# Mutating a minibinder against a MarR family regulator

The target is a MarR family DNA-binding transcriptional regulator from Actinomycetes.

Target sequence: MRQDPDVDEVAEALLSGVGVLVRRVRQLPVQDRLTMPERSVLSRLDRDGPASSAELARAAQITAQSMGATVAGLVGQGLVERRRDPGDGRRVIVSVTTAGLALLDAKRHTRGQQLAHVLTEQFTEREIRQLAAAAPLLERLGRSIPTTP

Starting binder sequence: SNINFSAYESYLLLELADILAEFGEEMGILPDYARELREIFNGEPPDPNAARDVAAEAFHKLSPADQAMMDDFLASEIDDLDNFEFLKRVLRSR

Structure prediction before any mutation:
Amino acid sequence: MRQDPDVDEVAEALLSGVGVLVRRVRQLPVQDRLTMPERSVLSRLDRDGPASSAELARAAQITAQSMGATVAGLVGQGLVERRRDPGDGRRVIVSVTTAGLALLDAKRHTRGQQLAHVLTEQFTEREIRQLAAAAPLLERLGRSIPTTP
Amino acid sequence: SNINFSAYESYLLLELADILAEFGEEMGILPDYARELREIFNGEPPDPNAARDVAAEAFHKLSPADQAMMDDFLASEIDDLDNFEFLKRVLRSR
Repeated sequence: MRQDPDVDEVAEALLSGVGVLVRRVRQLPVQDRLTMPERSVLSRLDRDGPASSAELARAAQITAQSMGATVAGLVGQGLVERRRDPGDGRRVIVSVTTAGLALLDAKRHTRGQQLAHVLTEQFTEREIRQLAAAAPLLERLGRSIPTTP
Repeated sequence: SNINFSAYESYLLLELADILAEFGEEMGILPDYARELREIFNGEPPDPNAARDVAAEAFHKLSPADQAMMDDFLASEIDDLDNFEFLKRVLRSR
């Protein structure tokens, strides 16, 4: 029969270990050539769906001219596209392309590949199995904790 | 004012400090706040109350455009909607 683990010690160890891991993963190089304004627009379109250029400018609290430059940069990279609204020819609708969606997904994939490399080089197969078993438990734990006081 | 945080809330507040520090560094703004947020995140022990207070203070120094951009950056770094909304409220606290 196993003895019950000390849940306070487990919680402290998880907070420390997960904190180190997340901090190091965030420091992993992810190469994109996006400016912060471009990342912001792409992220917002992915989250909220297509939007007019005027809506994007208003949400970002910048001028239409500045937003136009940001959108032009993303269009030039093939990450978003512009189309005139068929119901209002003065209104331009901006949406994420397939390439834009792929770039957003590739950031997570790149970090995963770098983690897999570390696991392969520095961990035993037994340790990797332990981590694999723990991963869904960590996900459930995180989803089970309320975020507001 | 100090608030008792659960272990998970403390983790989120420390993550917020690190995320906002990175934002400031990438934007080339608020370098003193970015340094302080990094120190809080790496503290021994880390201080979630300081993380909350300094992050909110730094956020209020941002222009409205930079605040909107920080919200988008935070959304890209925090997948869970409830955690994202919690941290947005933290940034806007007094």

All structures and binding effects here are predicted by computer, not measured in a lab.

## The target's tail and the binder's helices 1, 4 and 5

Round 1. The binder's Phe86 rests against Thr147 and Thr148 in the target's tail. What does the mutation p.Phe86Gln do?

Prediction: The modelled interface holds about level. Gln86 makes no lasting target contact, suggesting that the ring is dispensable. The starting design remains the baseline, the best design so far, on which each variant is built.

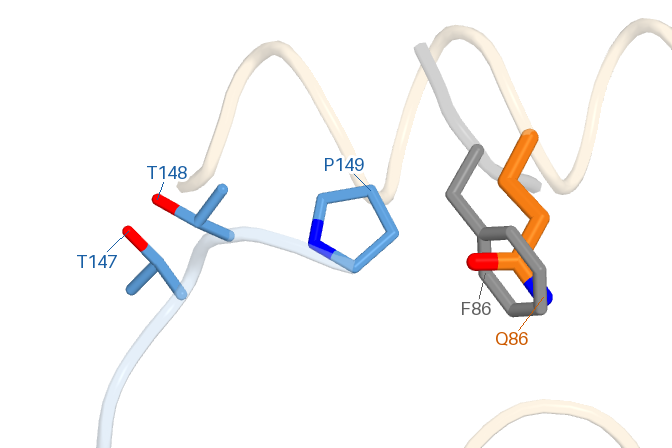
p.Phe86Gln by target Thr147, Thr148 and Pro149, with the old side chain gray, the new one orange and target residues blue. These views use one predicted model apiece and draw its polar contacts as dashes; the text follows the consensus of the predictions, so the two can differ.

Round 2. Binder Phe23 packs against target Met36, while binder Ala65 grazes target Ala60, Gln61 and Ile62. How do p.Phe23Lys and p.Ala65Met fare together?

Prediction: The pair is predicted to impair binding, and no reliable pose emerges. A charge beside greasy Met36 or crowding at position 65 could be responsible.

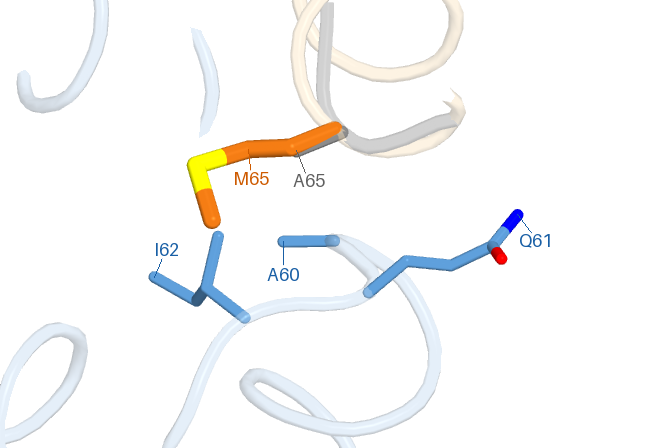
p.Ala65Met, overlaid on the baseline pose, with target Ala60, Gln61 and Ile62.

Round 3. Pro64, in the binder's helix 4, touches target Gln61. What follows from p.Pro64Leu?

Prediction: Expected binding is about the same. Leucine touches Gln61 too, so this contact seems not to require proline.

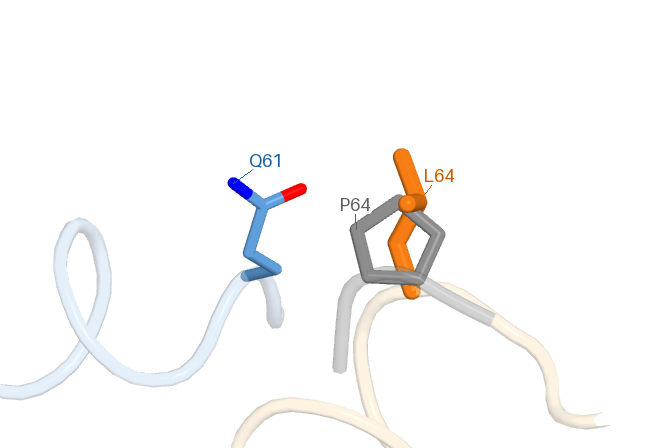
p.Pro64Leu beside target Gln61.

Round 4. Asp79, in a binder loop, forms a salt bridge with target Arg108. What about p.Asp79Glu?

Prediction: The variant is predicted to bind much like the baseline. The bridge survives, probably because flexible arginine accommodates the longer acid.

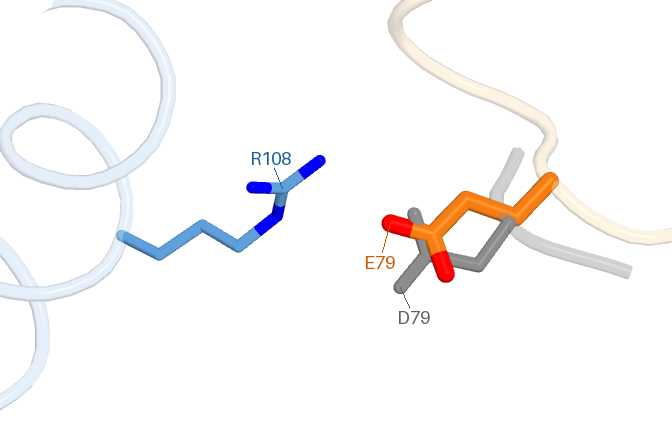
p.Asp79Glu beside target Arg108.

Round 5. Arg89, in the binder's helix 5, has no persistent target contact. Does p.Arg89Gln matter?

Prediction: Modelled binding hardly changes. Glutamine finds no steady partner either, consistent with a peripheral position.

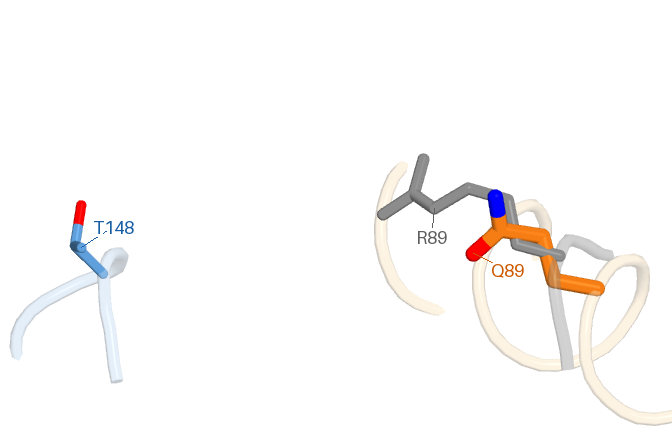
p.Arg89Gln with target Thr148.

Round 6. Asp18, in the binder's helix 1, pairs with target Arg26, and binder Phe86 lies against the tail threonines. What happens with p.Asp18Glu plus p.Phe86Ser?

Prediction: This variant is predicted to bind worse and cannot be placed with confidence. Since losing Phe86 is tolerated in round 1, altered salt bridge geometry at position 18 is a suspect, but neither mutation is tested alone.

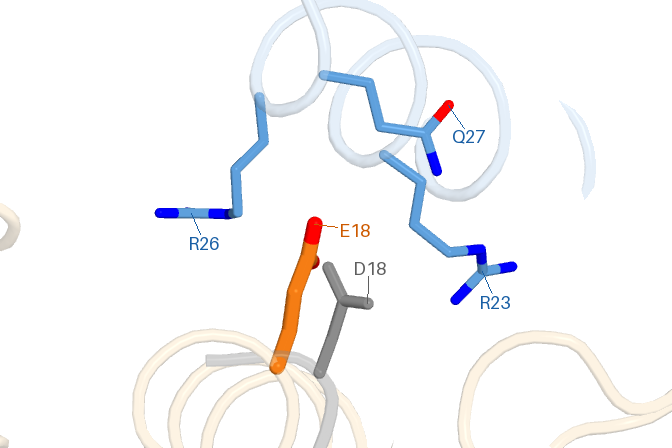
p.Asp18Glu with target Arg23, Arg26 and Gln27.

## Helix 4 and the target helix from Met36 to Arg47

Round 7. Binder Met69 sits against target Met36 and Pro37. How does p.Met69Leu compare?

Prediction: The modelled interface deteriorates. The pose is too uncertain to read contacts from, but branched leucine may fit less well than slender, flexible methionine.

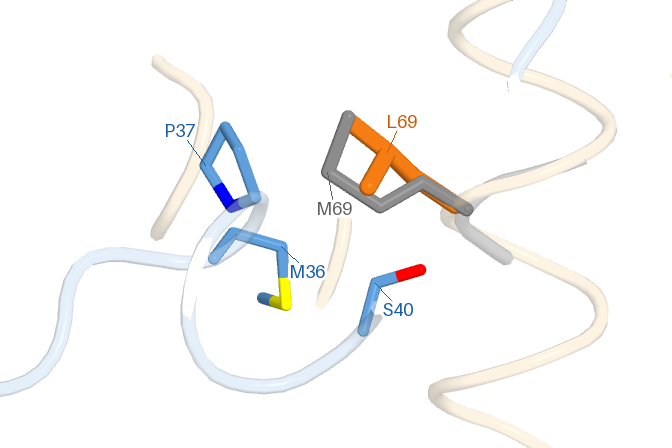
p.Met69Leu with target Met36, Pro37 and Ser40.

Round 8. The baseline is still the starting design, whose Ala75 touches target Arg47. What does p.Ala75Tyr do?

Prediction: The variant is predicted to bind far better and becomes the baseline. Tyr75 also packs against Arg47, and its ring likely offers the arginine much more surface than a methyl group can. Elsewhere, binder Tyr11 gains hydrogen bonds to the backbone of target Leu15 and Gly19.

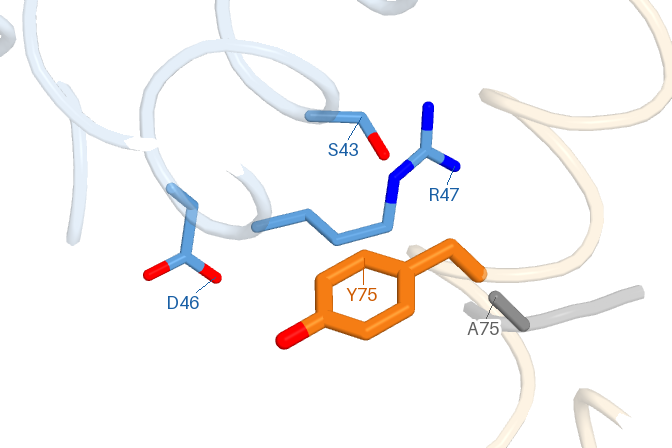
p.Ala75Tyr with target Ser43, Asp46 and Arg47.

Round 9. Binder Asp72 has a hydrogen bond to target Ser40, a backbone hydrogen bond to Ser43, and salt bridges with Arg44 and Arg47. What comes of p.Asp72His?

Prediction: It is predicted to impair binding severely, leaving no dependable pose. Histidine lacks the negative charge that presumably holds both arginines.

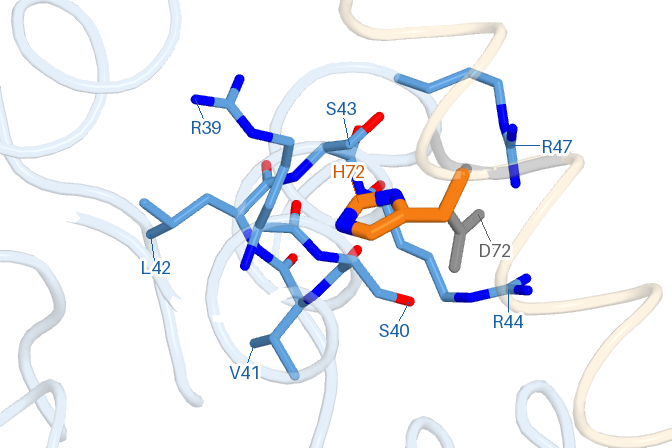
p.Asp72His, overlaid on the baseline pose, with target residues including Ser40, Ser43, Arg44 and Arg47.

## The binder's N-terminus and helices 2 and 4

Round 10. Binder Ile3 packs against target Ala11, and binder Phe86 now only brushes target Thr147. What about p.Ile3Leu with p.Phe86His?

Prediction: The modelled interface deteriorates. Neither new residue keeps a steady contact, and binder Tyr11 loses both hydrogen bonds to the target backbone. Lost packing at either end of the binder could contribute.

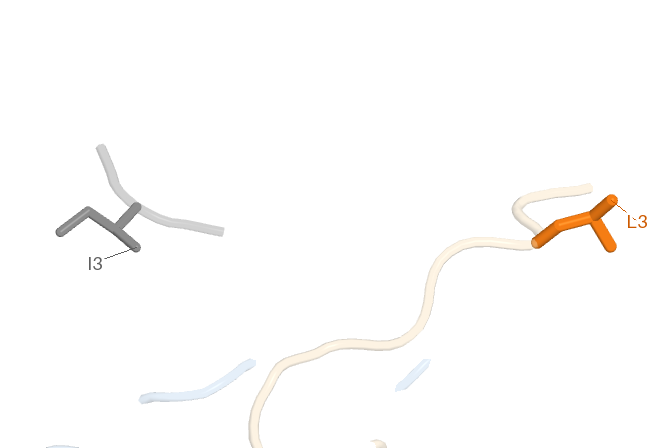
p.Ile3Leu, with the old binder overlaid on the new pose and no target residue near enough to draw.

Round 11. Asn42, in the binder's helix 2, hydrogen-bonds to target Gln27. How does p.Asn42Trp fare?

Prediction: This design is predicted to bind far worse. Trp42 lies against target Arg23 and Gln27, but the hydrogen bond is gone, and binder Tyr11 loses contact with target Leu15 and Val18. Bulk appears a poor substitute for a small polar partner.

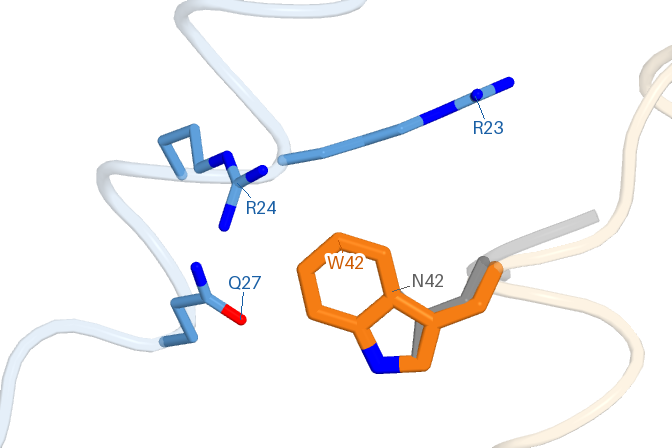
p.Asn42Trp with target Arg23, Arg24 and Gln27.

Round 12. Binder Met69 still rests on target Met36 and Pro37. What does p.Met69Tyr bring?

Prediction: The modelled interface deteriorates sharply, although Tyr69 keeps both contacts and adds target Ser40. Binder Tyr11 again loses its hydrogen bonds. Taken with round 7, this suggests a site suited to methionine's shape.

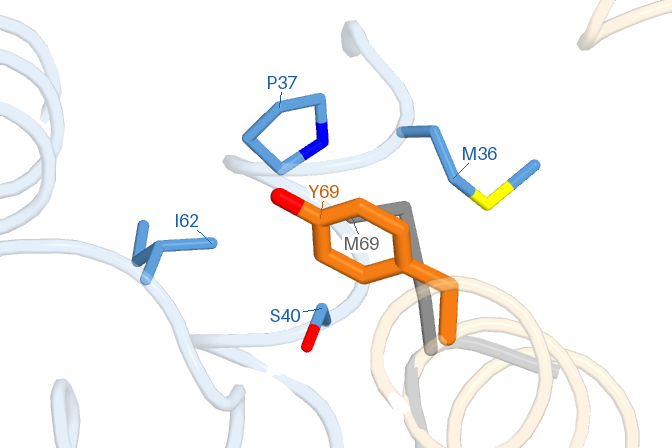
p.Met69Tyr with target Met36, Pro37, Ser40 and Ile62.

Round 13. Phe41, in the binder's helix 2, lies against target Arg23 and Arg26. What is the effect of p.Phe41Leu?

Prediction: The mutation is predicted to impair binding. Leu41 only skims Arg23, probably lacking the reach and flat face to cover both arginines.

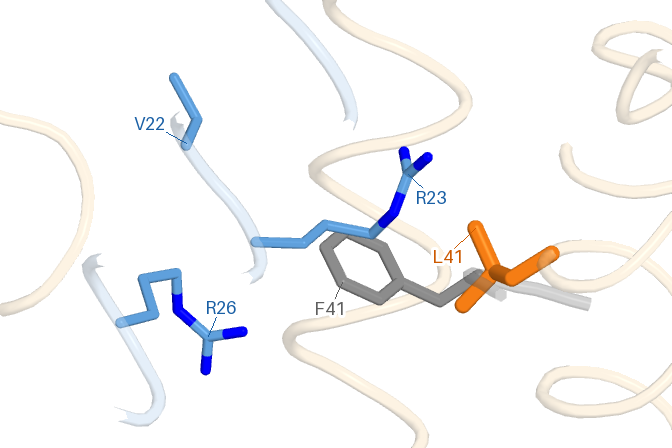
p.Phe41Leu with target Val22, Arg23 and Arg26.

Round 14. Glu77, in the binder's helix 4, forms salt bridges with target Arg26 and Lys107. How does p.Glu77Asp compare?

Prediction: The variant is predicted to bind much worse. Asp77 touches Arg26 but makes neither bridge, and the pose shifts. The charge is the same, so being one carbon shorter is the likely problem.

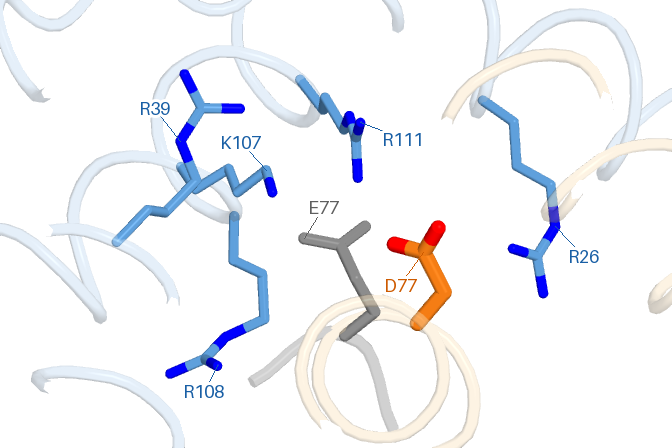
p.Glu77Asp with target Arg26, Arg39, Lys107, Arg108 and Arg111.

## Helix 1, helix 4 and its adjoining loop

Round 15. Glu15, in the binder's helix 1, makes only glancing contact with target Arg26. What happens with p.Glu15Ile?

Prediction: The modelled interface improves, and Ile15 joins Tyr75 in the baseline. It packs against target Val22, a nonpolar surface that plausibly suits isoleucine better than an acid.

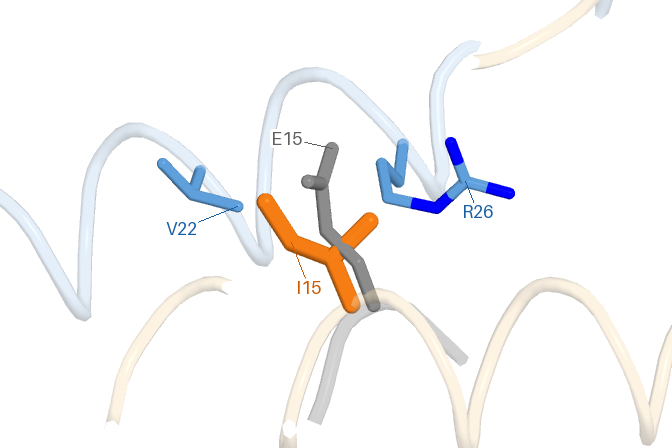
p.Glu15Ile with target Val22 and Arg26.

Round 16. In this baseline, binder Tyr11 has no stable target contact, and binder Asp79 scarcely reaches target Arg108. What do p.Tyr11Leu and p.Asp79Lys do together?

Prediction: They are predicted to improve binding, and both enter the baseline. Leu11 settles against target Gly19 and Val22, while Lys79 forms salt bridges with target Asp46 and Asp105. The gain could come from the nonpolar packing, the charge pairing or both.

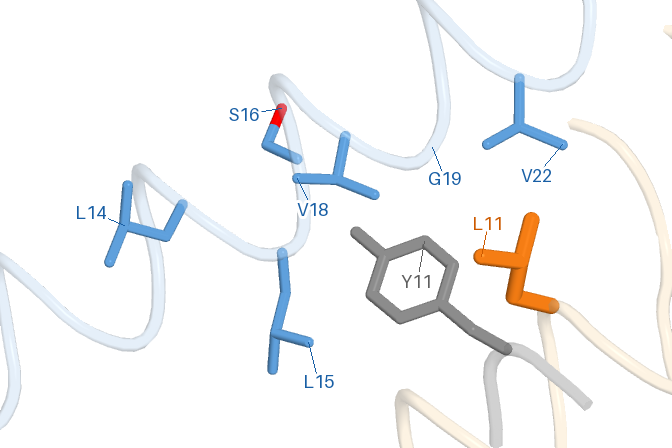
p.Tyr11Leu with target residues including Leu15, Gly19 and Val22.

Round 17. Binder Asp72 retains its network with target Ser40, Ser43, Arg44 and Arg47, while binder Arg89 grazes target Thr148 and Pro149. What about p.Asp72Tyr plus p.Arg89Met?

Prediction: The modelled interface deteriorates greatly, with no trustworthy pose. Rounds 5 and 9 point to the loss of Asp72 as the likelier cause, though this pair cannot prove it.

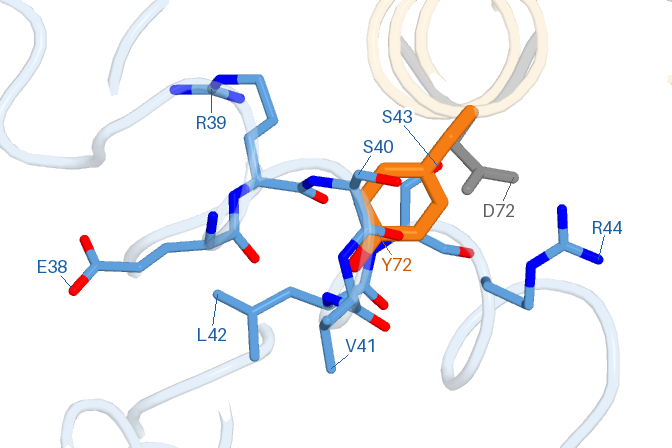
p.Asp72Tyr, overlaid on the baseline pose, with target residues including Ser40, Ser43 and Arg44.

Round 18. Binder Leu11 contacts target Gly19 and Val22. How does p.Leu11Lys fare?

Prediction: The variant is predicted to bind worse, so leucine stays. Lys11 touches target Leu15 and Gly19 and hydrogen-bonds to the Leu15 backbone, but gives up Val22. That bond may not repay the cost of placing a charge on a nonpolar patch.

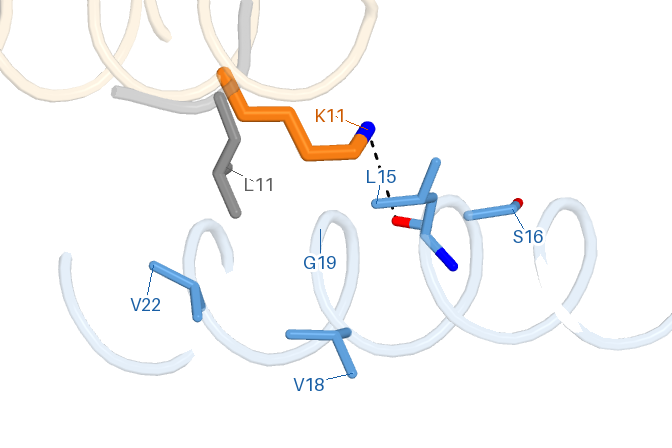
p.Leu11Lys with target residues including Leu15, Gly19 and Val22.

## The whole interface

The best design comes from round 16 and carries p.Tyr11Leu, p.Glu15Ile, p.Ala75Tyr and p.Asp79Lys. Its interface is modelled with confidence, and it is predicted to bind far better than the start.

Final binder sequence: SNINFSAYESLLLLILADILAEFGEEMGILPDYARELREIFNGEPPDPNAARDVAAEAFHKLSPADQAMMDDFLYSEIKDLDNFEFLKRVLRSR

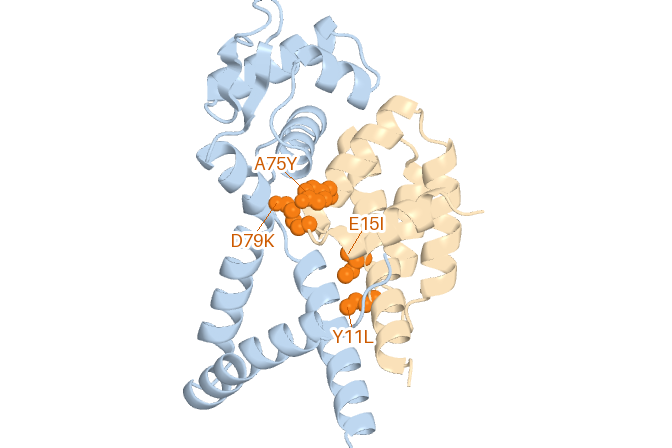
The final complex, with the target pale blue, the binder pale orange and side chains that differ from the start as orange spheres.

The predictions favor a binder that meets the target's basic residues with well-placed acids: Asp72 for target Arg44 and Arg47, and Glu77, at its full length, for target Arg26 and Lys107. Binder Asp18 and Glu22 also pair with Arg26. Binder Lys79 complements target Asp46 and Asp105, although its separate contribution is unknown.

They also favor aromatic rings against arginines, with Tyr75 on target Arg47 and Phe41 on target Arg23 and Arg26. Nonpolar Leu11 and Ile15 suit the patch around target Val22, flexible Met69 suits target Met36 and Pro37, and small, polar Asn42 suits target Gln27.

Binder positions 64, 86 and 89 tolerate the single mutations tried. The predictions argue against a positive charge at 11, a smaller aliphatic side chain at 41, bulk at 42, a branch or ring at 69, a ring in place of the acid at 72, and a shorter acid at 77.